Biochemist: The target is a YopX family protein from Fusobacterium, and the binder is a nanobody. Both chains are numbered sequentially as shown.
Target sequence: MKYRVWDKVKRRFADNIVLDKDGDLIEFYQGTSDWTYLTPGECVDRYLISMCSLCKDEREQYIYEGDLVRIDSERPLYTVTYEEGKFLLQNDENAVLHDLFEFYPFQLKKVGNIYQN
Starting nanobody: QVQLVESGGGSVQAGGSLRLSCAASGYTSGLFTLGWFRQAPGKEREGVAALNRITGNTYYADSVKGRFTVSLDNAKNTVYLQMNSLKPEDTALYYCAATGIVPTNRLNPEAYRYWGQGTQVTVSA
The structures and binding outcomes discussed here are all computer estimates based on predicted interfaces; none has been measured. The first candidate changes Asn108 to Arg in CDR3. What is Asn108 doing before the change?

Structural biologist: Its side chain hydrogen-bonds to the backbone of the target's Glu93. The mutation is computed to be unfavorable, so the starting design remains the current lead. The model can't place Arg108 reliably, so the contacts don't explain the result. One possibility is that a long, charged side chain is a poor substitute for a small amide here.

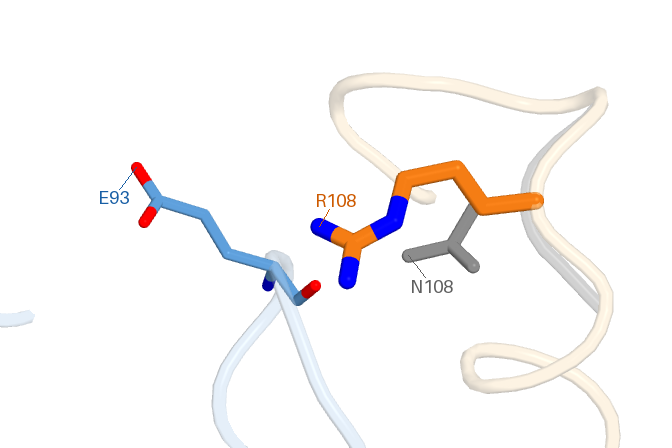
Asn108 to Arg beside the target's Glu93, with the old side chain in gray, the new one in orange, the target in blue, and the variant laid onto the earlier design's pose. Each close-up shows one of several predicted models, with close polar atoms joined by dashes; only those that persist from model to model count as bonds in the text.

Biochemist: The next candidate carries two mutations, Phe32 to Met in CDR1 and Ala111 to Ser in CDR3. What do the original residues touch?

Structural biologist: Phe32 lies against the target's Leu48, Ile114 and Tyr115, while Ala111 uses its backbone to hydrogen-bond to the target's Gln90. Together the changes are computed to be unfavorable, and neither is kept. Neither new side chain has a dependable position in the model. Losing the aromatic ring may matter, but this candidate can't separate the two mutations.

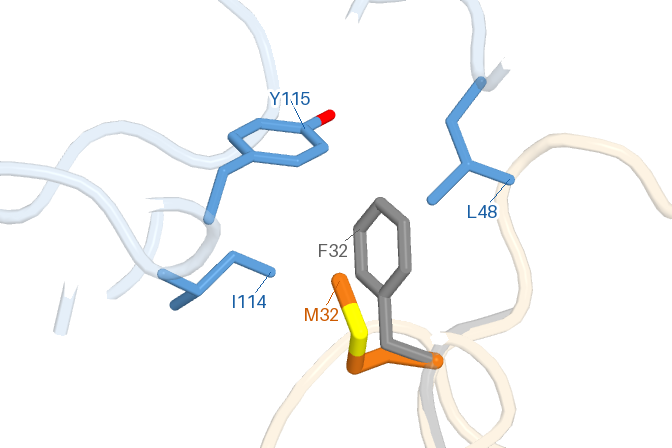
Phe32 to Met near the target's Leu48, Ile114 and Tyr115, with the variant laid onto the earlier design's pose.

Biochemist: Now a small trim in CDR3: Ile101 to Val. Ile101 rests on the target's Thr79, Gln90 and Asp92. How does the shorter side chain fare?

Structural biologist: It is computed to be unfavorable, and Ile101 stays. Val101 has no trustworthy placement, so the cause is uncertain. Valine is smaller than isoleucine, so it probably covers less of this patch.

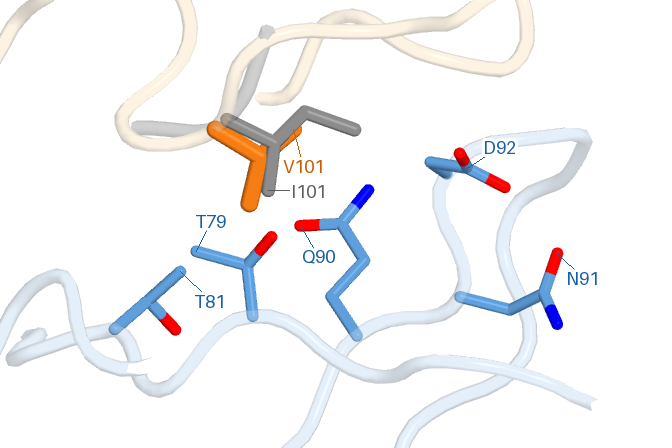
Ile101 to Val near the target's Thr79, Thr81, Gln90, Asn91 and Asp92, with the variant laid onto the earlier design's pose.

Biochemist: In CDR1, Ser29 to Asn swaps one small polar residue for a slightly larger one. The serine side chain hydrogen-bonds to the backbone of the target's Ile49. Does the swap change the prediction?

Structural biologist: Yes, this one is computed to be strongly favorable, and the design with Asn29 becomes the current lead. Asn29 keeps the hydrogen bond and also rests against Ile49, probably because it is larger. Elsewhere, the binder's Ile54 now reaches the target's Leu48, and the binder's Tyr114 hydrogen-bonds to the target's Glu83.

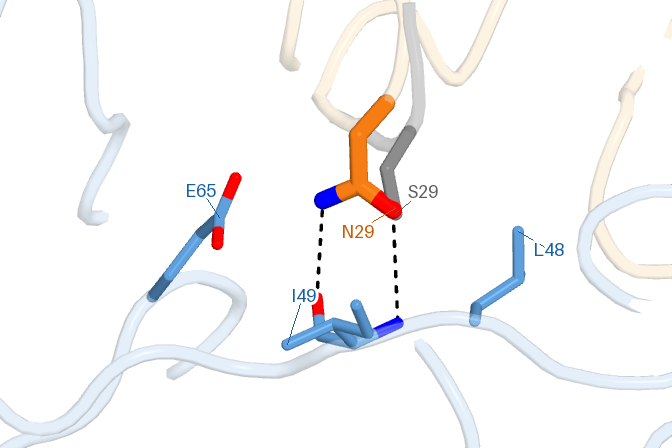
Ser29 to Asn near the target's Leu48, Ile49 and Glu65.

Biochemist: The following candidate pairs Ile54 to Val in CDR2 with Gly100 to Arg in CDR3. Ile54 sits against the target's Leu48, Ile114 and Tyr115. Gly100 only grazes Thr79, Thr81 and Ile114 of the target. What does the pair do?

Structural biologist: The pair is computed to be favorable, by a plain margin, and both mutations go into the current lead. Val54 still covers Leu48 and Tyr115. Arg100 lies along the target's Thr81 and Glu83 and forms a salt bridge with Glu83. That pairing of opposite charges is a likely contributor, though the candidate doesn't show how much each mutation adds. Some contacts also disappear, including the hydrogen bond from Thr104's backbone to the target's Asp92.

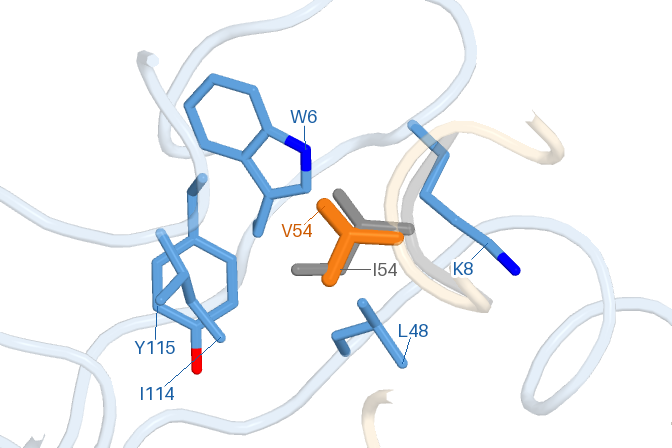
Ile54 to Val near the target's Trp6, Lys8, Leu48, Ile114 and Tyr115.

Biochemist: Ala111 to Ser now comes back on its own. The alanine's backbone still hydrogen-bonds to the target's Gln90. What happens without a second mutation?

Structural biologist: It is computed to be neutral, neither favorable nor unfavorable, so Ala111 stays. Ser111 preserves the backbone hydrogen bond, which probably makes the small added hydroxyl tolerable. The binder's Glu110 loses its backbone pairing with the target's Ala95, yet the prediction hardly moves.

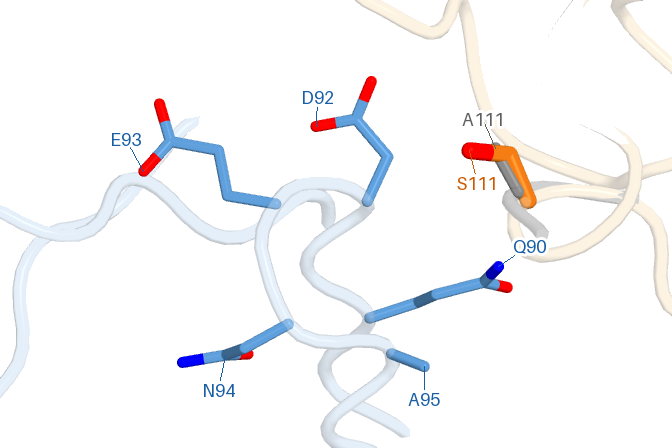
Ala111 to Ser near the target's Gln90, Asp92, Glu93, Asn94 and Ala95.

Biochemist: Two positions return together: Phe32 to Tyr and Asn108 to Arg. In the current lead, Phe32 lies against the target's Glu65, Ile114 and Tyr115, and Asn108 still holds the backbone of Glu93. Does an aromatic replacement at 32 work in this pair?

Structural biologist: The pair is computed to be unfavorable, and the lead is unchanged. Tyr32 keeps Ile114 and Tyr115 and adds a hydrogen bond to Tyr115, but Arg108 only brushes the target's Asp92 and Glu93. The loss of the Asn108 hydrogen bond is a plausible reason, since Arg108 alone is also unfavorable in the starting design. Tyr32 itself remains unjudged.

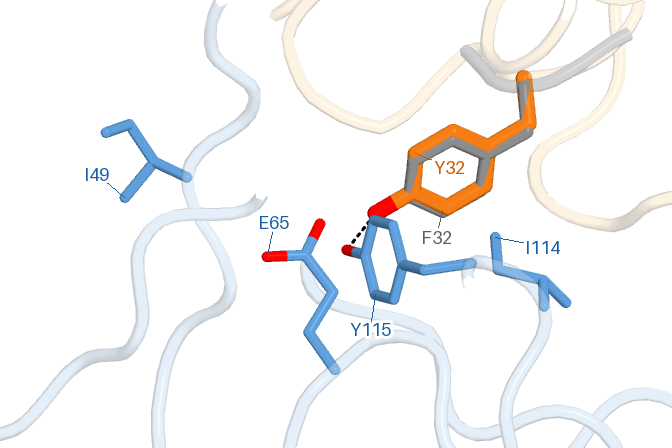
Phe32 to Tyr near the target's Ile49, Glu65, Ile114 and Tyr115.

Biochemist: Arg100 to Leu tests the charge at that position. The arginine lies on the target's Thr81 and Glu83 and bridges to Glu83. Can a greasy side chain stand in?

Structural biologist: The mutation is computed to be strongly unfavorable, so Arg100 stays. Leu100 has no reliable position in the model. Whatever its placement, leucine has no charge to pair with Glu83, and that is the likely problem.

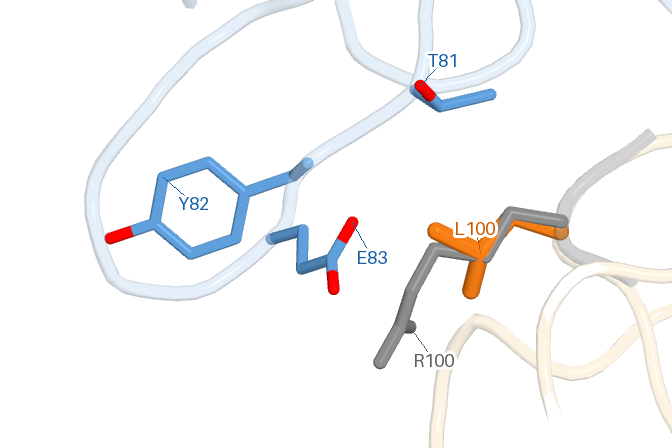
Arg100 to Leu near the target's Thr81, Tyr82 and Glu83.

Biochemist: The next candidate combines Arg100 to Ile with Ala111 to Lys. Arg100 has the Glu83 salt bridge, and Ala111 has its backbone hydrogen bond to the target's Gln90. How does the combination compare?

Structural biologist: It is computed to be strongly unfavorable, and neither mutation is carried forward. Neither new side chain can be placed with confidence. Isoleucine, like leucine, can't replace arginine's charge, which probably contributes. The effect of Lys111 can't be separated out.

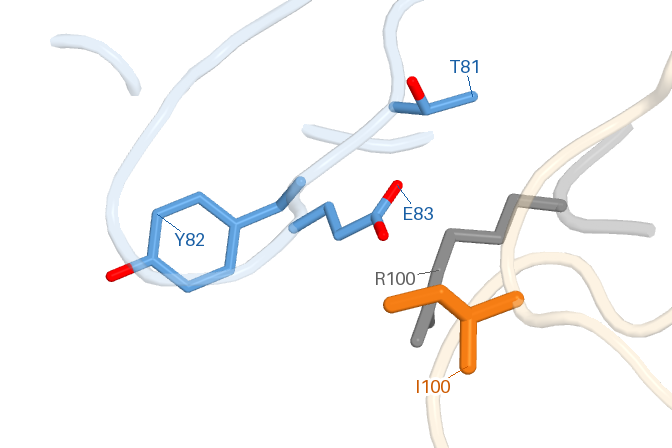
Arg100 to Ile near the target's Thr81, Tyr82 and Glu83.

Biochemist: Further along CDR3, Val102 to Thr and Thr104 to Ile come as a pair. Val102 sits against the target's Ile114, and Thr104 has only slight contact with Asp92. What does this exchange of polar and nonpolar side chains do?

Structural biologist: Together they are computed to be strongly unfavorable, and the current lead stands. Thr102 merely skims Ile114, and Ile104 gains nothing on Asp92. Ala111's backbone hydrogen bond to Gln90 is also lost. Putting a polar threonine against a nonpolar isoleucine is a likely weakness, but the pair leaves each mutation's share open.

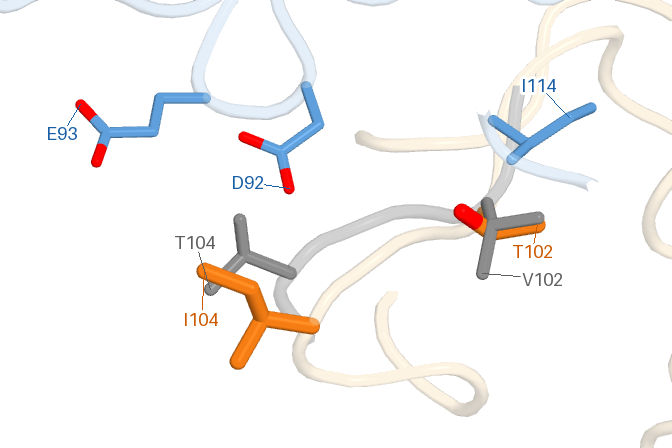
Thr104 to Ile and Val102 to Thr near the target's Asp92, Glu93 and Ile114.

Biochemist: Tyr114 to Lys puts a positive charge near an acid. The tyrosine currently hydrogen-bonds to the target's Glu83. Is the charge a good trade?

Structural biologist: It is computed to be unfavorable, so Tyr114 remains. Lys114 does form a salt bridge with Glu83, so the new contact alone would suggest the opposite result. Perhaps the lost aromatic ring is worth more than another charge, given that the binder's Arg100 already pairs with Glu83.

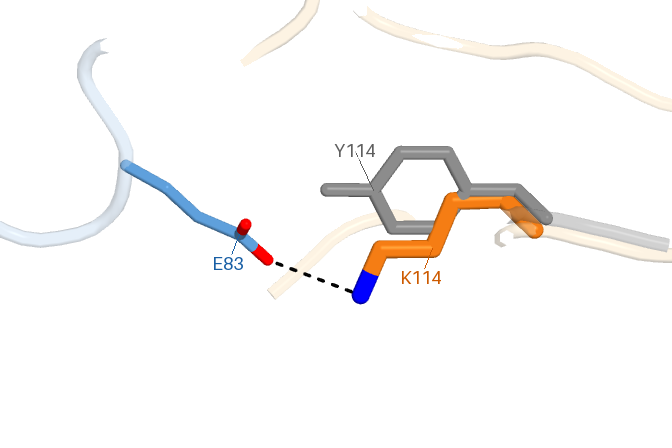
Tyr114 to Lys near the target's Glu83.

Biochemist: Val102 is changed again, this time alone and to Tyr. The valine rests on the target's Ile114. Does a large aromatic residue cover more?

Structural biologist: No, the mutation is computed to be strongly unfavorable, and Val102 stays. Despite its size, Tyr102 scarcely meets Ile114. The likely reason is that the bulky ring doesn't fit where the compact valine does.

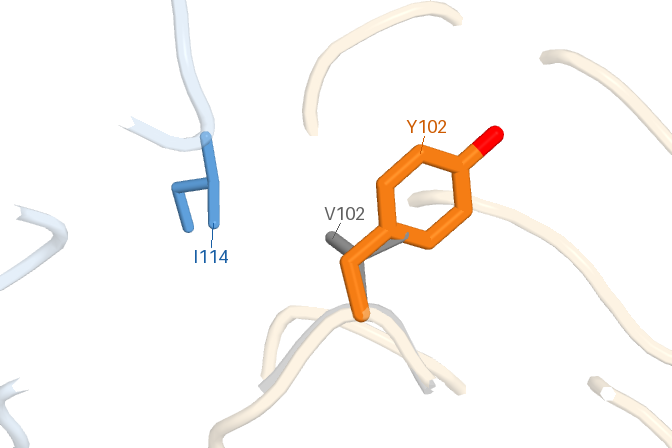
Val102 to Tyr near the target's Ile114.

Biochemist: At position 111 the candidate is now Ala to Gln, a much longer polar side chain. The alanine's contribution is still its backbone hydrogen bond to the target's Gln90. What does glutamine bring?

Structural biologist: It is computed to be unfavorable, and alanine is kept. Gln111 lies against the target's Asp92 and hydrogen-bonds to its backbone, but the link to Gln90 disappears. Serine keeps that link and is neutral, so its loss is a plausible reason. Both variants lose the Glu110 pairing with Ala95, so that loss doesn't distinguish them.

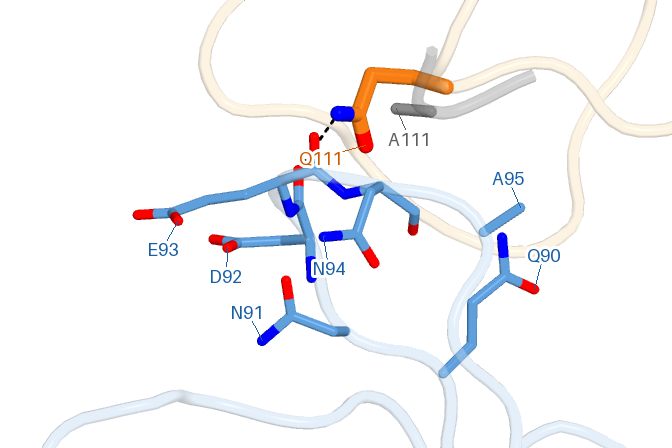
Ala111 to Gln near the target's Gln90, Asn91, Asp92, Glu93, Asn94 and Ala95.

Biochemist: In CDR2, Val54 to Tyr offers another gain in size. Val54 lies on the target's Leu48 and Tyr115. How is the ring received?

Structural biologist: This is computed to be strongly unfavorable, so Val54 stays. The model gives no firm position for Tyr54, and the contacts can't settle why. Tyrosine's bulk is the likely difficulty at a site that holds valine.

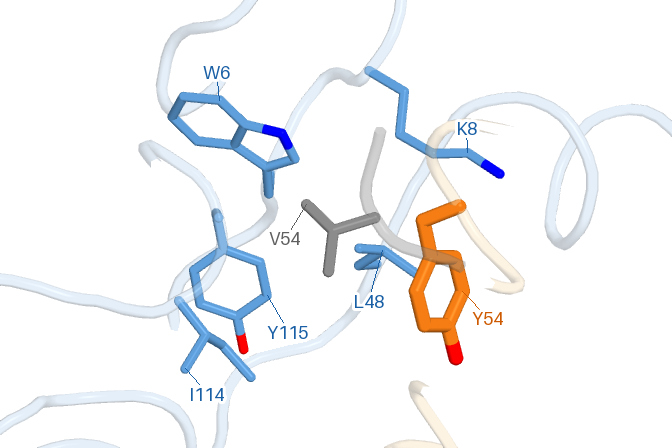
Val54 to Tyr near the target's Trp6, Lys8, Leu48, Ile114 and Tyr115.

Biochemist: Nearby, Gly56 to Asp adds a negative charge. Gly56 has no lasting contact with the target. Does the acid find a partner?

Structural biologist: It does, and the mutation is computed to be favorable by a plain margin. Asp56 joins the current lead. It forms a salt bridge with the target's Lys8, and this attraction between opposite charges probably helps. The backbone of the binder's Arg53 also hydrogen-bonds to Lys8, and the binder's Arg113 gains a hydrogen bond to the target's Thr81.

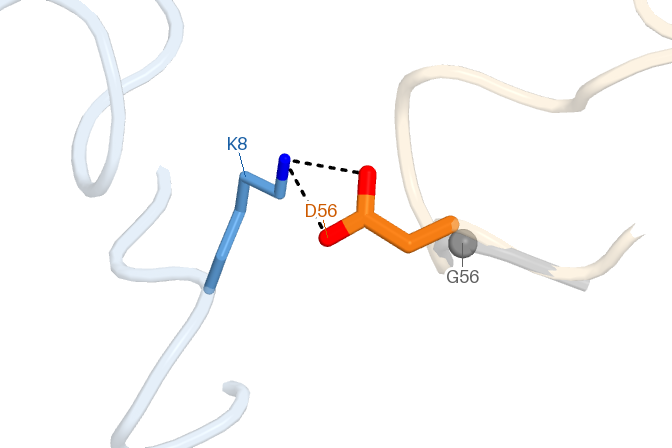
Gly56 to Asp near the target's Lys8.

Biochemist: Arg100 to Lys keeps the positive charge but changes the side chain. Arg100 still lies on the target's Thr81 and bridges to Glu83. Is charge alone enough?

Structural biologist: Apparently not: the mutation is computed to be unfavorable, and arginine stays. Lys100 still rests on Thr81 and Glu83 and hydrogen-bonds to the backbone of the target's Tyr82, but the salt bridge is gone. Its loss is the likely reason.

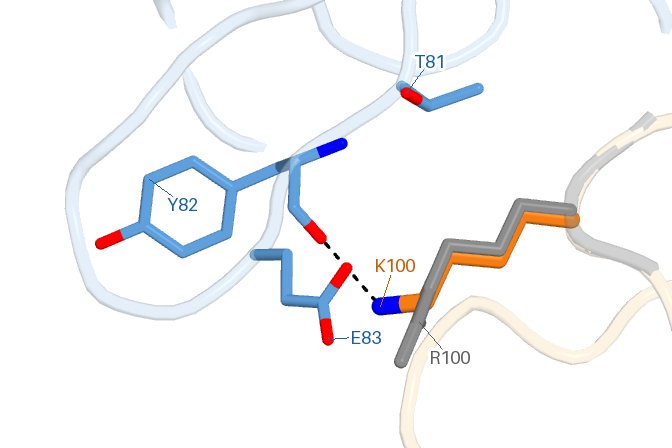
Arg100 to Lys near the target's Thr81, Tyr82 and Glu83.

Biochemist: Another pair joins Asn108 to Asp with Tyr114 to Arg. Asn108 holds the backbone of the target's Glu93, and Tyr114 hydrogen-bonds to Glu83. What becomes of those contacts?

Structural biologist: The pair is computed to be unfavorable, and neither mutation is kept. Asp108 makes no steady contact, while Arg114 forms a salt bridge with Glu83. An acid near the target's Asp92 and Glu93 is probably unwelcome, but the candidate doesn't divide the blame. Ala111's backbone hydrogen bond to Gln90 is also lost.

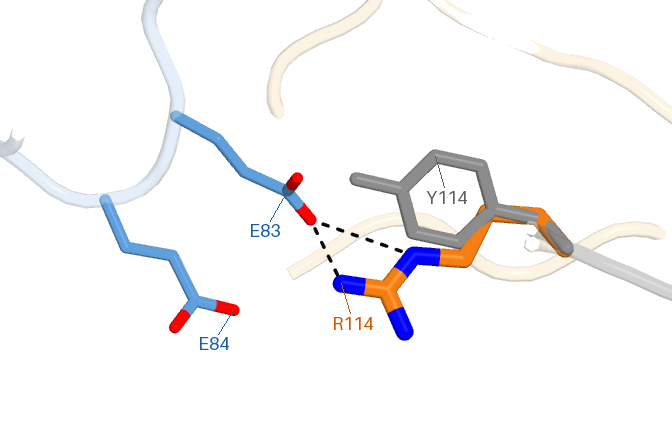
Tyr114 to Arg near the target's Glu83 and Glu84.

Biochemist: Which design stands as the overall best, and what does it carry?

Structural biologist: It is the current lead with Asn29, Val54, Asp56 and Arg100, computed to be strongly favorable relative to the starting design.
Final nanobody: QVQLVESGGGSVQAGGSLRLSCAASGYTNGLFTLGWFRQAPGKEREGVAALNRVTDNTYYADSVKGRFTVSLDNAKNTVYLQMNSLKPEDTALYYCAATRIVPTNRLNPEAYRYWGQGTQVTVSA

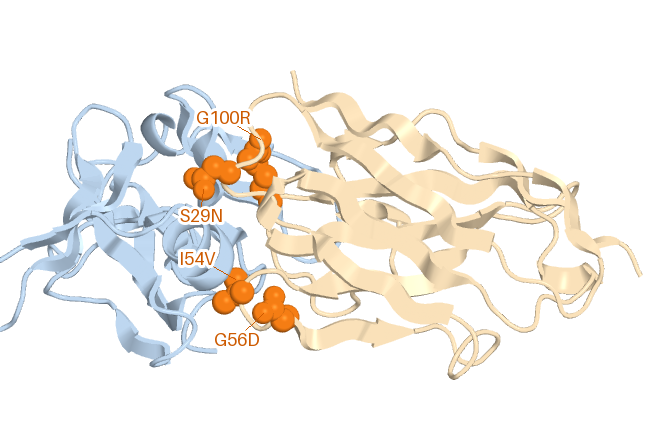
The whole final complex, with the target in pale blue, the binder in pale orange, and the side chains that differ from the start as orange spheres.

Biochemist: So what does this target want from a binder?

Structural biologist: The predictions favor matching charges at two places. Position 100 wants arginine for the target's Glu83; leucine and lysine both fare worse. Position 56 suits aspartate, facing Lys8. Extra charge isn't always useful, since lysine at 114 bridges to Glu83 and still loses to tyrosine.

Around the target's Leu48, Ile114 and Tyr115, the predictions favor compact nonpolar side chains at 54 and 102, and tyrosine should be avoided at both. An aromatic residue at 32 looks sensible, but its variants came only in pairs. Isoleucine at 101 is preferred over valine.

Along the target's Gln90 to Ala95 stretch, keep asparagine at 108, where arginine is unfavorable; aspartate was tried only in a pair. Keep 111 small: serine is tolerated, glutamine is not. Asparagine at 29 is predicted to help greatly, but its contact with Ile49 isn't steady in the final model, so the reason remains uncertain.